# Side-chain swaps in a nanobody against an archaeal YgjP-like protein

The target, an archaeal YgjP-like metallopeptidase domain-containing protein: MTPDEVHELVSRWAKELGVYPKRVRFQKMKYKWASASSKGTLTFSVDILELPYEVVEYIVVHELIHIKVGSPRHNRLFRALLSSYIPDWQALQRELMSYSSPGGIQE

The starting nanobody: QVQLVQSGGGLVQAGGSLRLSCAASVRLSSISDMGWYRQAPGKQRELVADIDTSDSTLYADSGKGRFTISRDNAKNTVYLQMNRLKPEDTAVYYCHAYSERDDEFPAWGQGTQVTVSS

This is the structural model for those sequences.
Amino acid sequence: MTPDEVHELVSRWAKELGVYPKRVRFQKMKYKWASASSKGTLTFSVDILELPYEVVEYIVVHELIHIKVGSPRHNRLFRALLSSYIPDWQALQRELMSYSSPGGIQE
Amino acid sequence: QVQLVQSGGGLVQAGGSLRLSCAASVRLSSISDMGWYRQAPGKQRELVADIDTSDSTLYADSGKGRFTISRDNAKNTVYLQMNRLKPEDTAVYYCHAYSERDDEFPAWGQGTQVTVSS
């Protein structure tokens, strides 16, 4: 995937979820694929560009839901929104975990 | 491995009522929360109602005031009572269960059609 394709995913899903991220940026990240700040900044690891489209889509929706709920927790509201939009998210989460390694991410 | 078996759907006139049932193959005490989602053709699946082990409920705005979720621990069953049904309630309704410490979750029921005629 390209950064522009990720920006398009974020724009589409932000509209669908009714959220307004203030900033989207990419950087090399060692320990996570993405993060969402309380101020609405979405940060993605440059490494997500090598993942399958469906896995990247899952990461994008996951982070946008954190902004929508206003919490870093995977509480009932977070899970309800995730299950509504990505009913089979468990399989995508398992696939995403297969790319992670102990002691961090290959650089 | 976890089975959620649904019943109670069908065709009903606008203004009518239905009760949906969902029986779990495990004790409800091993499930963190359980609930109902619905999906109309060409639309996004959406939460309808959810209930946790403390009987705390969560309702989507679309059915608030008309729908009531409840559970019966002795029967391992959760119920959705739907009153004053409208044509826009027409959808497939899916039972859903989640438990944090078990990778067999989330689990989905098979779906039941609810059709509300005008």
């Amino acid at each position: 995937m390209t950064p522009d394709e990720v920006h398009e995913l974020v724009s589409r899903w932000a509209k669908e979820l009714g959220v307004y991220p203030k900033r989207v940026r990419f950087q090399k990240m060692k320990y996570k694929w993405a993060s969402a700040s309380s101020k609405g900044t979405l940060t993605f690891s440059v490494d997500i560009l090598e993942l399958p489209y469906e896995v990247v889509e899952y990461i994008v929706v996951h982070e946008l839901i954190h902004i929508k709920v206003g919490s870093p927790r995977h509480n009932r509201l977070f899970r309800a929104l995730l299950s509504s939009y990505i009913p089979d998210w468990q399989a995508l989460q398992r696939e995403l975990m297969s790319y992670s390694s102990p002691g961090g991410i290959q650089e | 491995q976890v089975q959620l078996v649904q019943s109670g759907g069908g065709l009903v006139q606008a203004g009518g009522s239905l009760r949906l049932s969902c029986a779990a193959s495990v004790r409800l005490s091993s499930i963190s929360d359980m609930g109902w989602y619905r999906q109309a053709p060409g639309k996004q699946r959406e939460l309808v109602a959810d209930i946790d082990t403390s009987d705390s409920t969560l309702y989507a705005d679309s059915g608030k005031g008309r729908f009531t979720i409840s559970r019966d621990n002795a029967k391992n069953t959760v119920y959705l009572q739907m009153n004053r049904l409208k044509p826009e309630d027409t959808a497939v309704y899916y039972c859903h269960a989640y438990s944090e410490r078990d990778d067999e979750f989330p689990a989905w029921g098979q779906g039941t059609q609810v059709t509300v005629s005008s």

The site is mostly helical, running from target Arg76 to Gln90. Target Arg76 meets the nanobody's Asp50, Asp52 and Ser56 in CDR2, and target Arg79 pairs with Asp33 in CDR1. CDR3 lies against target Trp89 and Gln90, while the framework residues Tyr37, Gln44, Arg45, Leu47 and Trp108 cover the target from Ala80 to Pro87. Numbering is sequential along each chain, not by an antibody scheme.

Nothing here is measured: the structures are computed, and each swap's effect is inferred from how a model rates the interface. Every mutant is built on and compared with the incumbent, the best design so far.

## Asp33Met, Asp103Gly, Glu104Asp

What happens when three of the nanobody's acids change together? Asp33 forms a salt bridge with target Arg79. In CDR3, Asp103 has a backbone hydrogen bond with target Gln90, which Glu104 only grazes.

The mutant is expected to be a much weaker binder, and no reliable complex emerges. Methionine cannot replace the salt bridge, a plausible cause, though the other swaps may contribute.

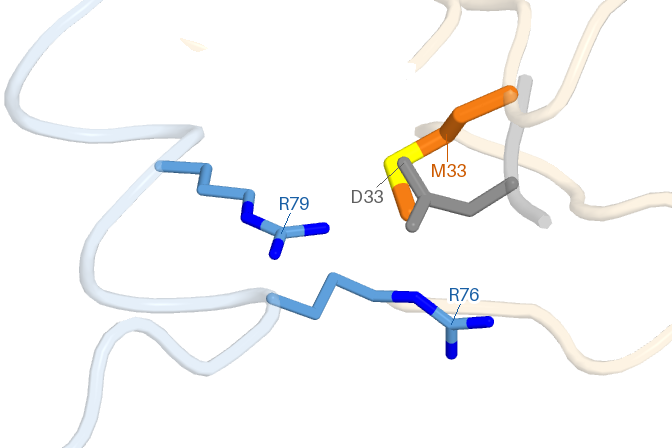
Asp33Met near target Arg76 and Arg79, with the old side chain gray, the new one orange and target residues blue. Here and below, any dashes link polar atoms that lie close in one sampled model; the text goes by what most predictions agree on, which may be fewer bonds.

## Leu58Lys

How does lysine fare in place of CDR2's Leu58, which just brushes target Arg76?

The predicted effect is strongly negative, leaving the nanobody without a dependable placement. A positive charge beside Arg76 probably repels it and competes for the acids that hold it.

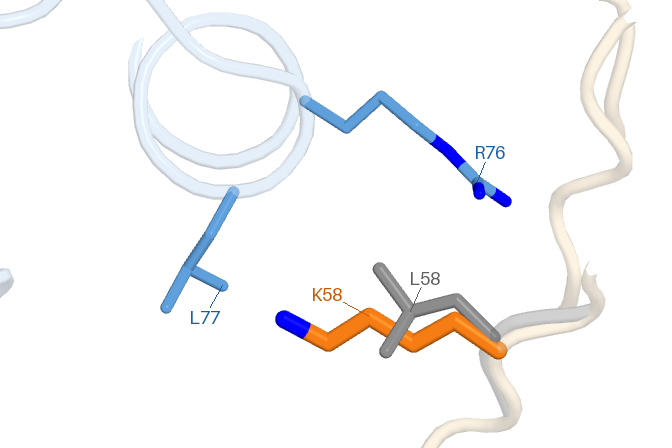
Leu58Lys near target Arg76 and Leu77, laid onto the earlier design's pose.

## Asp50Gln, Asp52Glu, Asp103Asn

What if two acids become amides and a third grows longer? Asp50 and Asp52 both form salt bridges with target Arg76, and Asp103 has its backbone bond with target Gln90.

A far weaker binder is expected, with no trustworthy geometry to inspect. Losing the charge at 50 and moving it at 52 may disrupt the hold on Arg76, but no swap is tested alone.

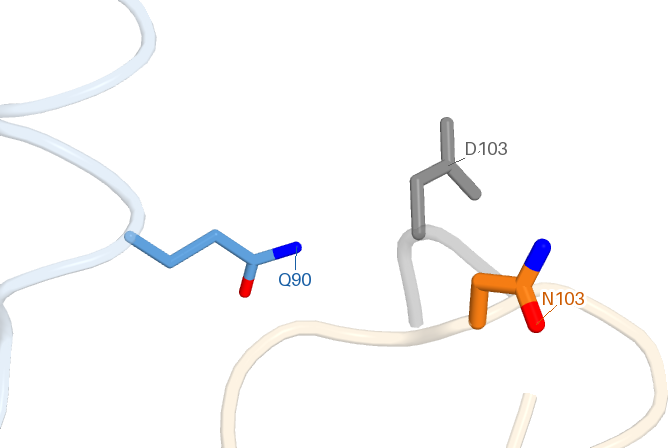
Asp103Asn near target Gln90, laid onto the earlier design's pose.

## Leu58Met

What does methionine do where Leu58 brushes target Arg76?

The predicted effect is positive, and this mutant becomes the incumbent. Met58 packs against Arg76. Its flexible, unbranched chain probably reaches along the arginine better than leucine does, without bringing lysine's charge.

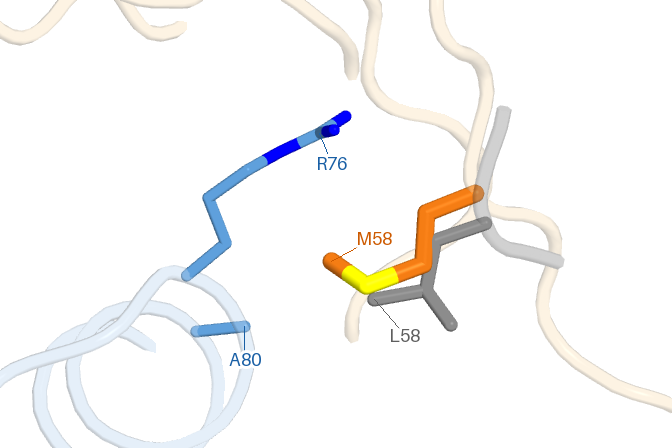
Leu58Met near target Arg76 and Ala80.

## Tyr98Trp

How does a larger ring fare at CDR3's Tyr98, which rests against target Arg79 and Trp89?

This mutant is expected to be a weaker binder. Trp98 keeps both partners, and the nanobody's Leu47 picks up packing with target Ala80, so the contacts do not explain the decline.

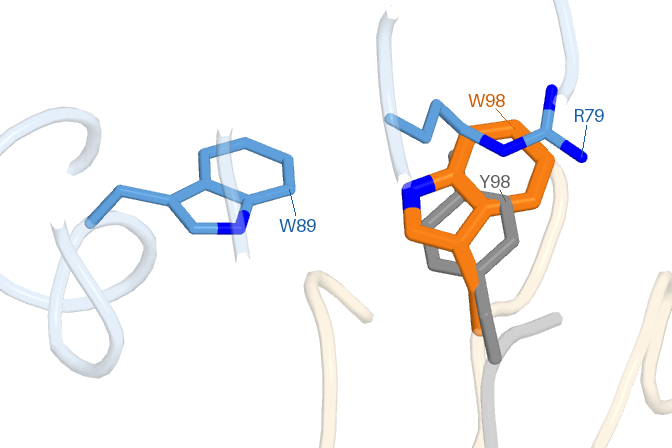
Tyr98Trp near target Arg79 and Trp89.

## Asp52Lys, Met58Tyr, Phe105Leu

What follows from changing two neighbors of target Arg76 along with a CDR3 ring? Asp52 forms a salt bridge with that arginine, Met58 packs on it, and Phe105 has a backbone hydrogen bond with target Gln90.

The predicted effect is heavily negative, and the model cannot place the nanobody with confidence. Charge reversal beside Arg76 is a natural suspect, although tyrosine's bulk or the CDR3 swap could also matter.

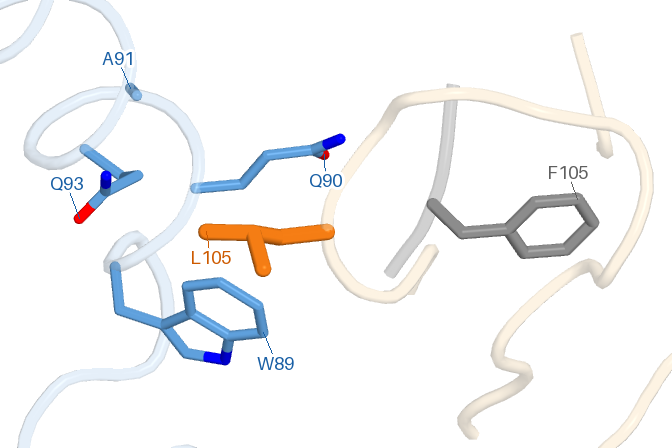
Phe105Leu near target Trp89 and Gln90, laid onto the earlier design's pose.

## Pro106Glu

What does an acid do in place of CDR3's Pro106, which sits against target Trp89 and Gln90?

Expect a much weaker binder, for which no convincing complex is modelled. A long, charged side chain probably suits this spot beside the tryptophan ring poorly.

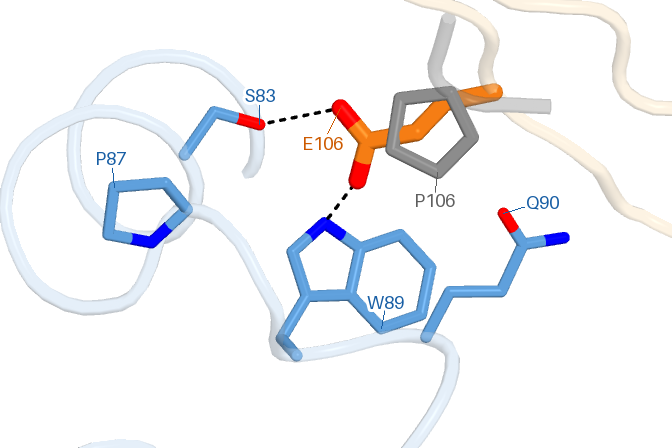
Pro106Glu near target Ser83, Pro87, Trp89 and Gln90.

## Asp33Asn, Asp50Asn, Asp52Gly

What happens when the arginines' partners turn neutral? Asp33 pairs with target Arg79, and Asp50 and Asp52 with target Arg76.

The predicted effect is sharply negative, with the binding arrangement left unresolved. Asparagine keeps roughly aspartate's shape, but all these salt bridges become impossible. That suggests the charges matter collectively, without showing which matters most.

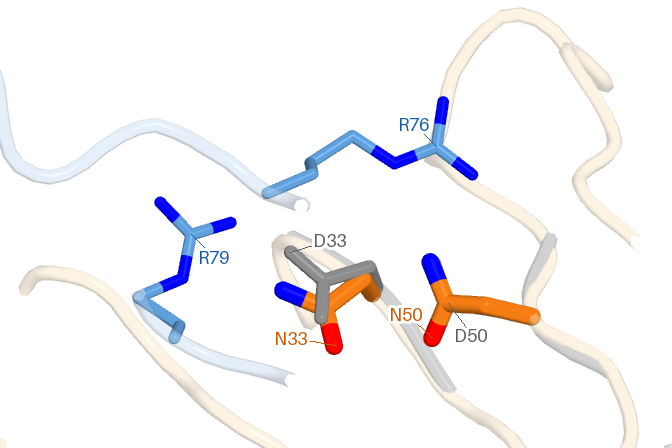
Asp33Asn and Asp50Asn near target Arg76 and Arg79, laid onto the earlier design's pose.

## Thr57Glu, Tyr98Trp, Pro106Ala

How does tryptophan at 98 fare alongside two other swaps? Thr57 in CDR2 lightly touches target Arg76, Tyr98 rests on target Arg79 and Trp89, and Pro106 on target Trp89 and Gln90.

The mutant is expected to be a stronger binder and takes over as the incumbent. Glu57 remains peripheral, and Trp98 keeps the same partners. Ala106 packs on Trp89 and makes a backbone hydrogen bond with Gln90, while the nanobody's Asp103 and Phe105 lose theirs. Its Glu100 gains a salt bridge with target Arg79, Glu104 a hydrogen bond with target His74, and Gln44 packing with target Ser84.

CDR3 seems to have resettled, perhaps because alanine frees the backbone. Since Tyr98Trp alone is unfavorable, the gain apparently needs at least one of its companions.

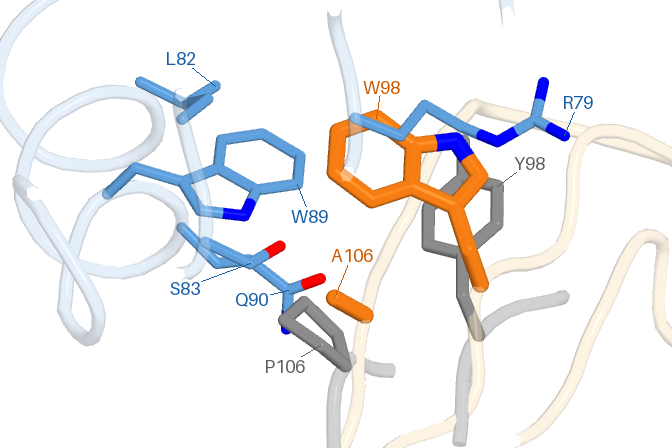
Tyr98Trp and Pro106Ala near target Arg79, Trp89 and Gln90.

## Asp52Thr, Trp98Tyr, Ala106Thr

What comes of adding two threonines and restoring tyrosine? Asp52 has its salt bridge with target Arg76, Trp98 lies against target Arg79 and Trp89, and Ala106 contacts target Trp89 and Gln90.

The predicted effect is large and negative. Tyr98 and Thr106 keep their predecessors' contacts, but Thr52 only packs on Arg76. The nanobody also loses Glu100's salt bridge with Arg79, Asp50's backbone bond with Arg76 and His96's packing on target Ser83. A looser hold on both arginines probably outweighs new framework contacts with target Ala80 and Ser84.

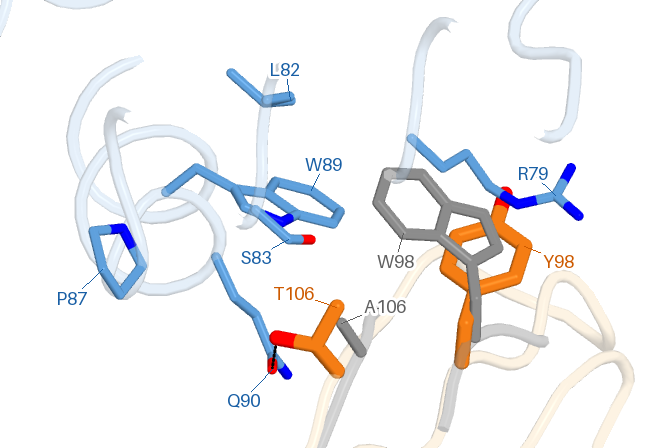
Ala106Thr and Trp98Tyr near target Arg79, Trp89 and Gln90.

## Ser32Asp, Glu104Arg, Ala106Val

What if CDR1 gains an acid while CDR3 gains a base and a branched residue? Ser32 skims target Arg79, Glu104 hydrogen-bonds to and packs on target His74, and Ala106 packs on target Trp89 with a backbone bond to Gln90.

A weaker binder is expected. Asp32 still only skims Arg79, Arg104 makes glancing contact with target His74 and Glu107, and Val106 keeps Trp89 but loses the Gln90 bond. The nanobody's Glu100 trades its Arg79 salt bridge for a hydrogen bond with His74. These lost polar links may account for the decline.

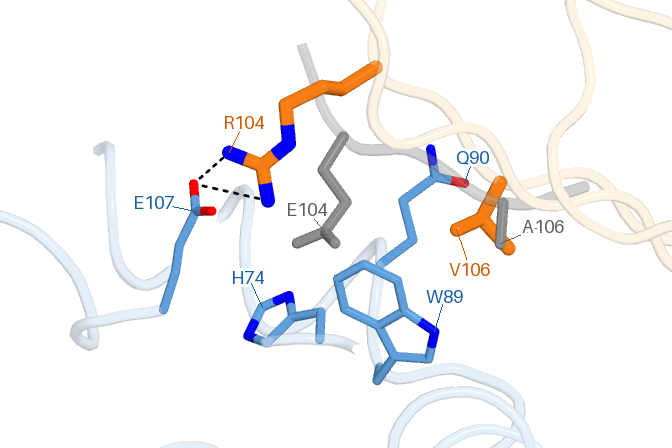
Glu104Arg and Ala106Val near target His74, Trp89, Gln90 and Glu107.

## Ser32Trp, Asp33Trp, His96Asp

How do two tryptophans in CDR1 and an acid in CDR3 fare? Ser32 skims target Arg79, Asp33 pairs with it, and His96 hydrogen-bonds to and packs on target Ser83.

The mutant is expected to bind far more weakly, and its position on the target is uncertain. Crowding, the missing salt bridge or a disturbed Ser83 contact could each be responsible.

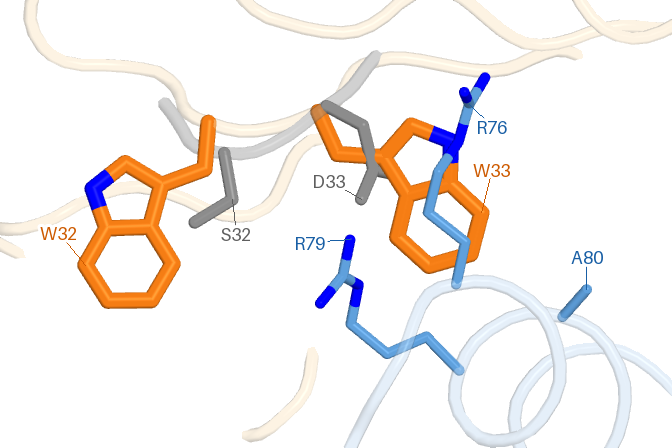
Asp33Trp and Ser32Trp near target Arg76, Arg79 and Ala80, laid onto the earlier design's pose.

## Trp98Phe, Glu104Pro, Phe105Arg

What do three swaps within CDR3 do? Trp98 rests on target Arg79 and Trp89, Glu104 bonds with target His74, and Phe105 now only grazes target Trp89 and Gln90.

The predicted effect is very negative, and no credible docking results. Proline removes the His74-binding carboxylate and restricts the loop, while arginine adds positive charge near a basic site. Either might contribute, as might the smaller ring.

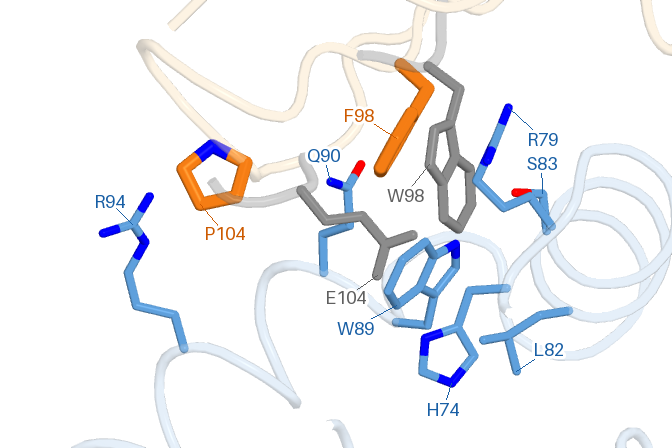
Trp98Phe and Glu104Pro near target His74, Arg79 and Trp89.

## Asp52Gln, Asp55Gly, Phe105Val

What happens when CDR2 sheds two acids and Phe105 shrinks? Asp52 packs on target Arg76 and forms a salt bridge with it, Asp55 has no consistent target contact, and Phe105 grazes target Trp89 and Gln90.

This mutant is expected to be a stronger binder, so it becomes the incumbent. Gln52 packs on Arg76 and hydrogen-bonds to it, Gly55 stays clear of the target, and Val105 just brushes Gln90. Charge at 52 thus appears dispensable here, with Asp50 still in place. Glycine may ease the CDR2 turn, but the gain cannot be assigned to one swap.

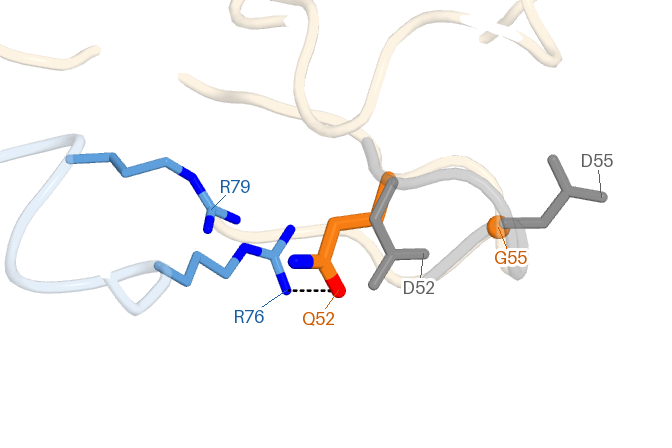
Asp52Gln and Asp55Gly near target Arg76 and Arg79.

## Asp50Tyr

How does an aromatic ring fare in place of Asp50, the salt-bridge partner of target Arg76?

A much weaker binder is expected, lacking any well-defined complex. Tyrosine removes that arginine's remaining salt bridge and adds bulk, and both may count against it.

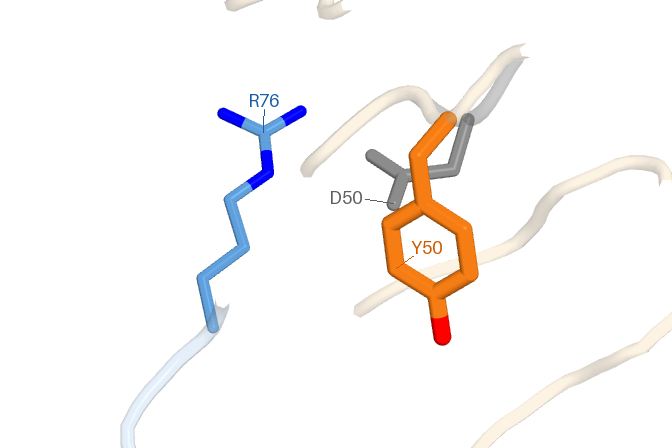
Asp50Tyr near target Arg76, laid onto the earlier design's pose.

## Asp50Tyr, Ile51Phe, His96Phe

What if two phenylalanines accompany that tyrosine? Asp50 pairs with target Arg76, Ile51 scarcely touches it, and His96 hydrogen-bonds to target Ser83.

Again the predicted effect is strongly negative, with no reliable placement. Asp50Tyr does this alone, so the mutant says little about the phenylalanines except that they do not compensate.

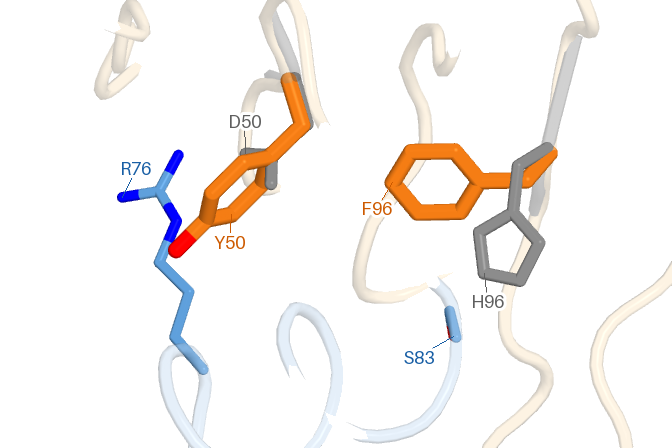
Asp50Tyr and His96Phe near target Arg76 and Ser83, laid onto the earlier design's pose.

## The resulting design

The best design carries Asp52Gln, Asp55Gly, Thr57Glu, Leu58Met, Tyr98Trp, Phe105Val and Pro106Ala. It is expected to be a much stronger binder than the starting nanobody, though its modelled interface is only moderately confident.

Its sequence: QVQLVQSGGGLVQAGGSLRLSCAASVRLSSISDMGWYRQAPGKQRELVADIQTSGSEMYADSGKGRFTISRDNAKNTVYLQMNRLKPEDTAVYYCHAWSERDDEVAAWGQGTQVTVSS

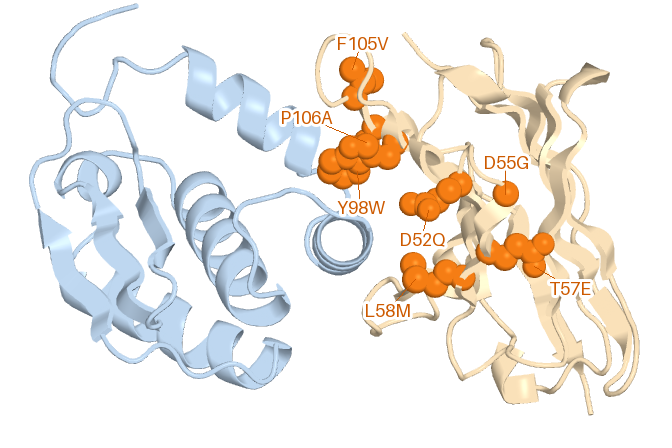
The final complex, with the target pale blue, the nanobody pale orange and side chains that differ from the start as orange spheres.

## What this target wants from a binder

The predictions favor acids facing the target's two arginines: Asp50 at Arg76, and Asp33 and Glu100 at Arg79. Around Arg76, neutral binder residues complete the site, with hydrogen bonds from Gln52 and Ser56 and flexible packing from Met58.

In CDR3, the favored arrangement has an aromatic residue at 98 against target Arg79 and Trp89, with tryptophan preferred only in combination. A small alanine at 106 meets target Trp89 and Gln90, while His96 and Glu104 hydrogen-bond to target Ser83 and His74. The framework's Tyr37, Gln44, Arg45 and Trp108 cover target Ser83 to Pro87, though no swap tests them.

The clearest things to avoid, each unfavorable alone, are lysine at 58, tyrosine at 50 and glutamate at 106. Evidence from combined swaps also argues, less firmly, against removing Asp33 or Glu104, putting a positive charge at 52, or placing a branched residue at 106.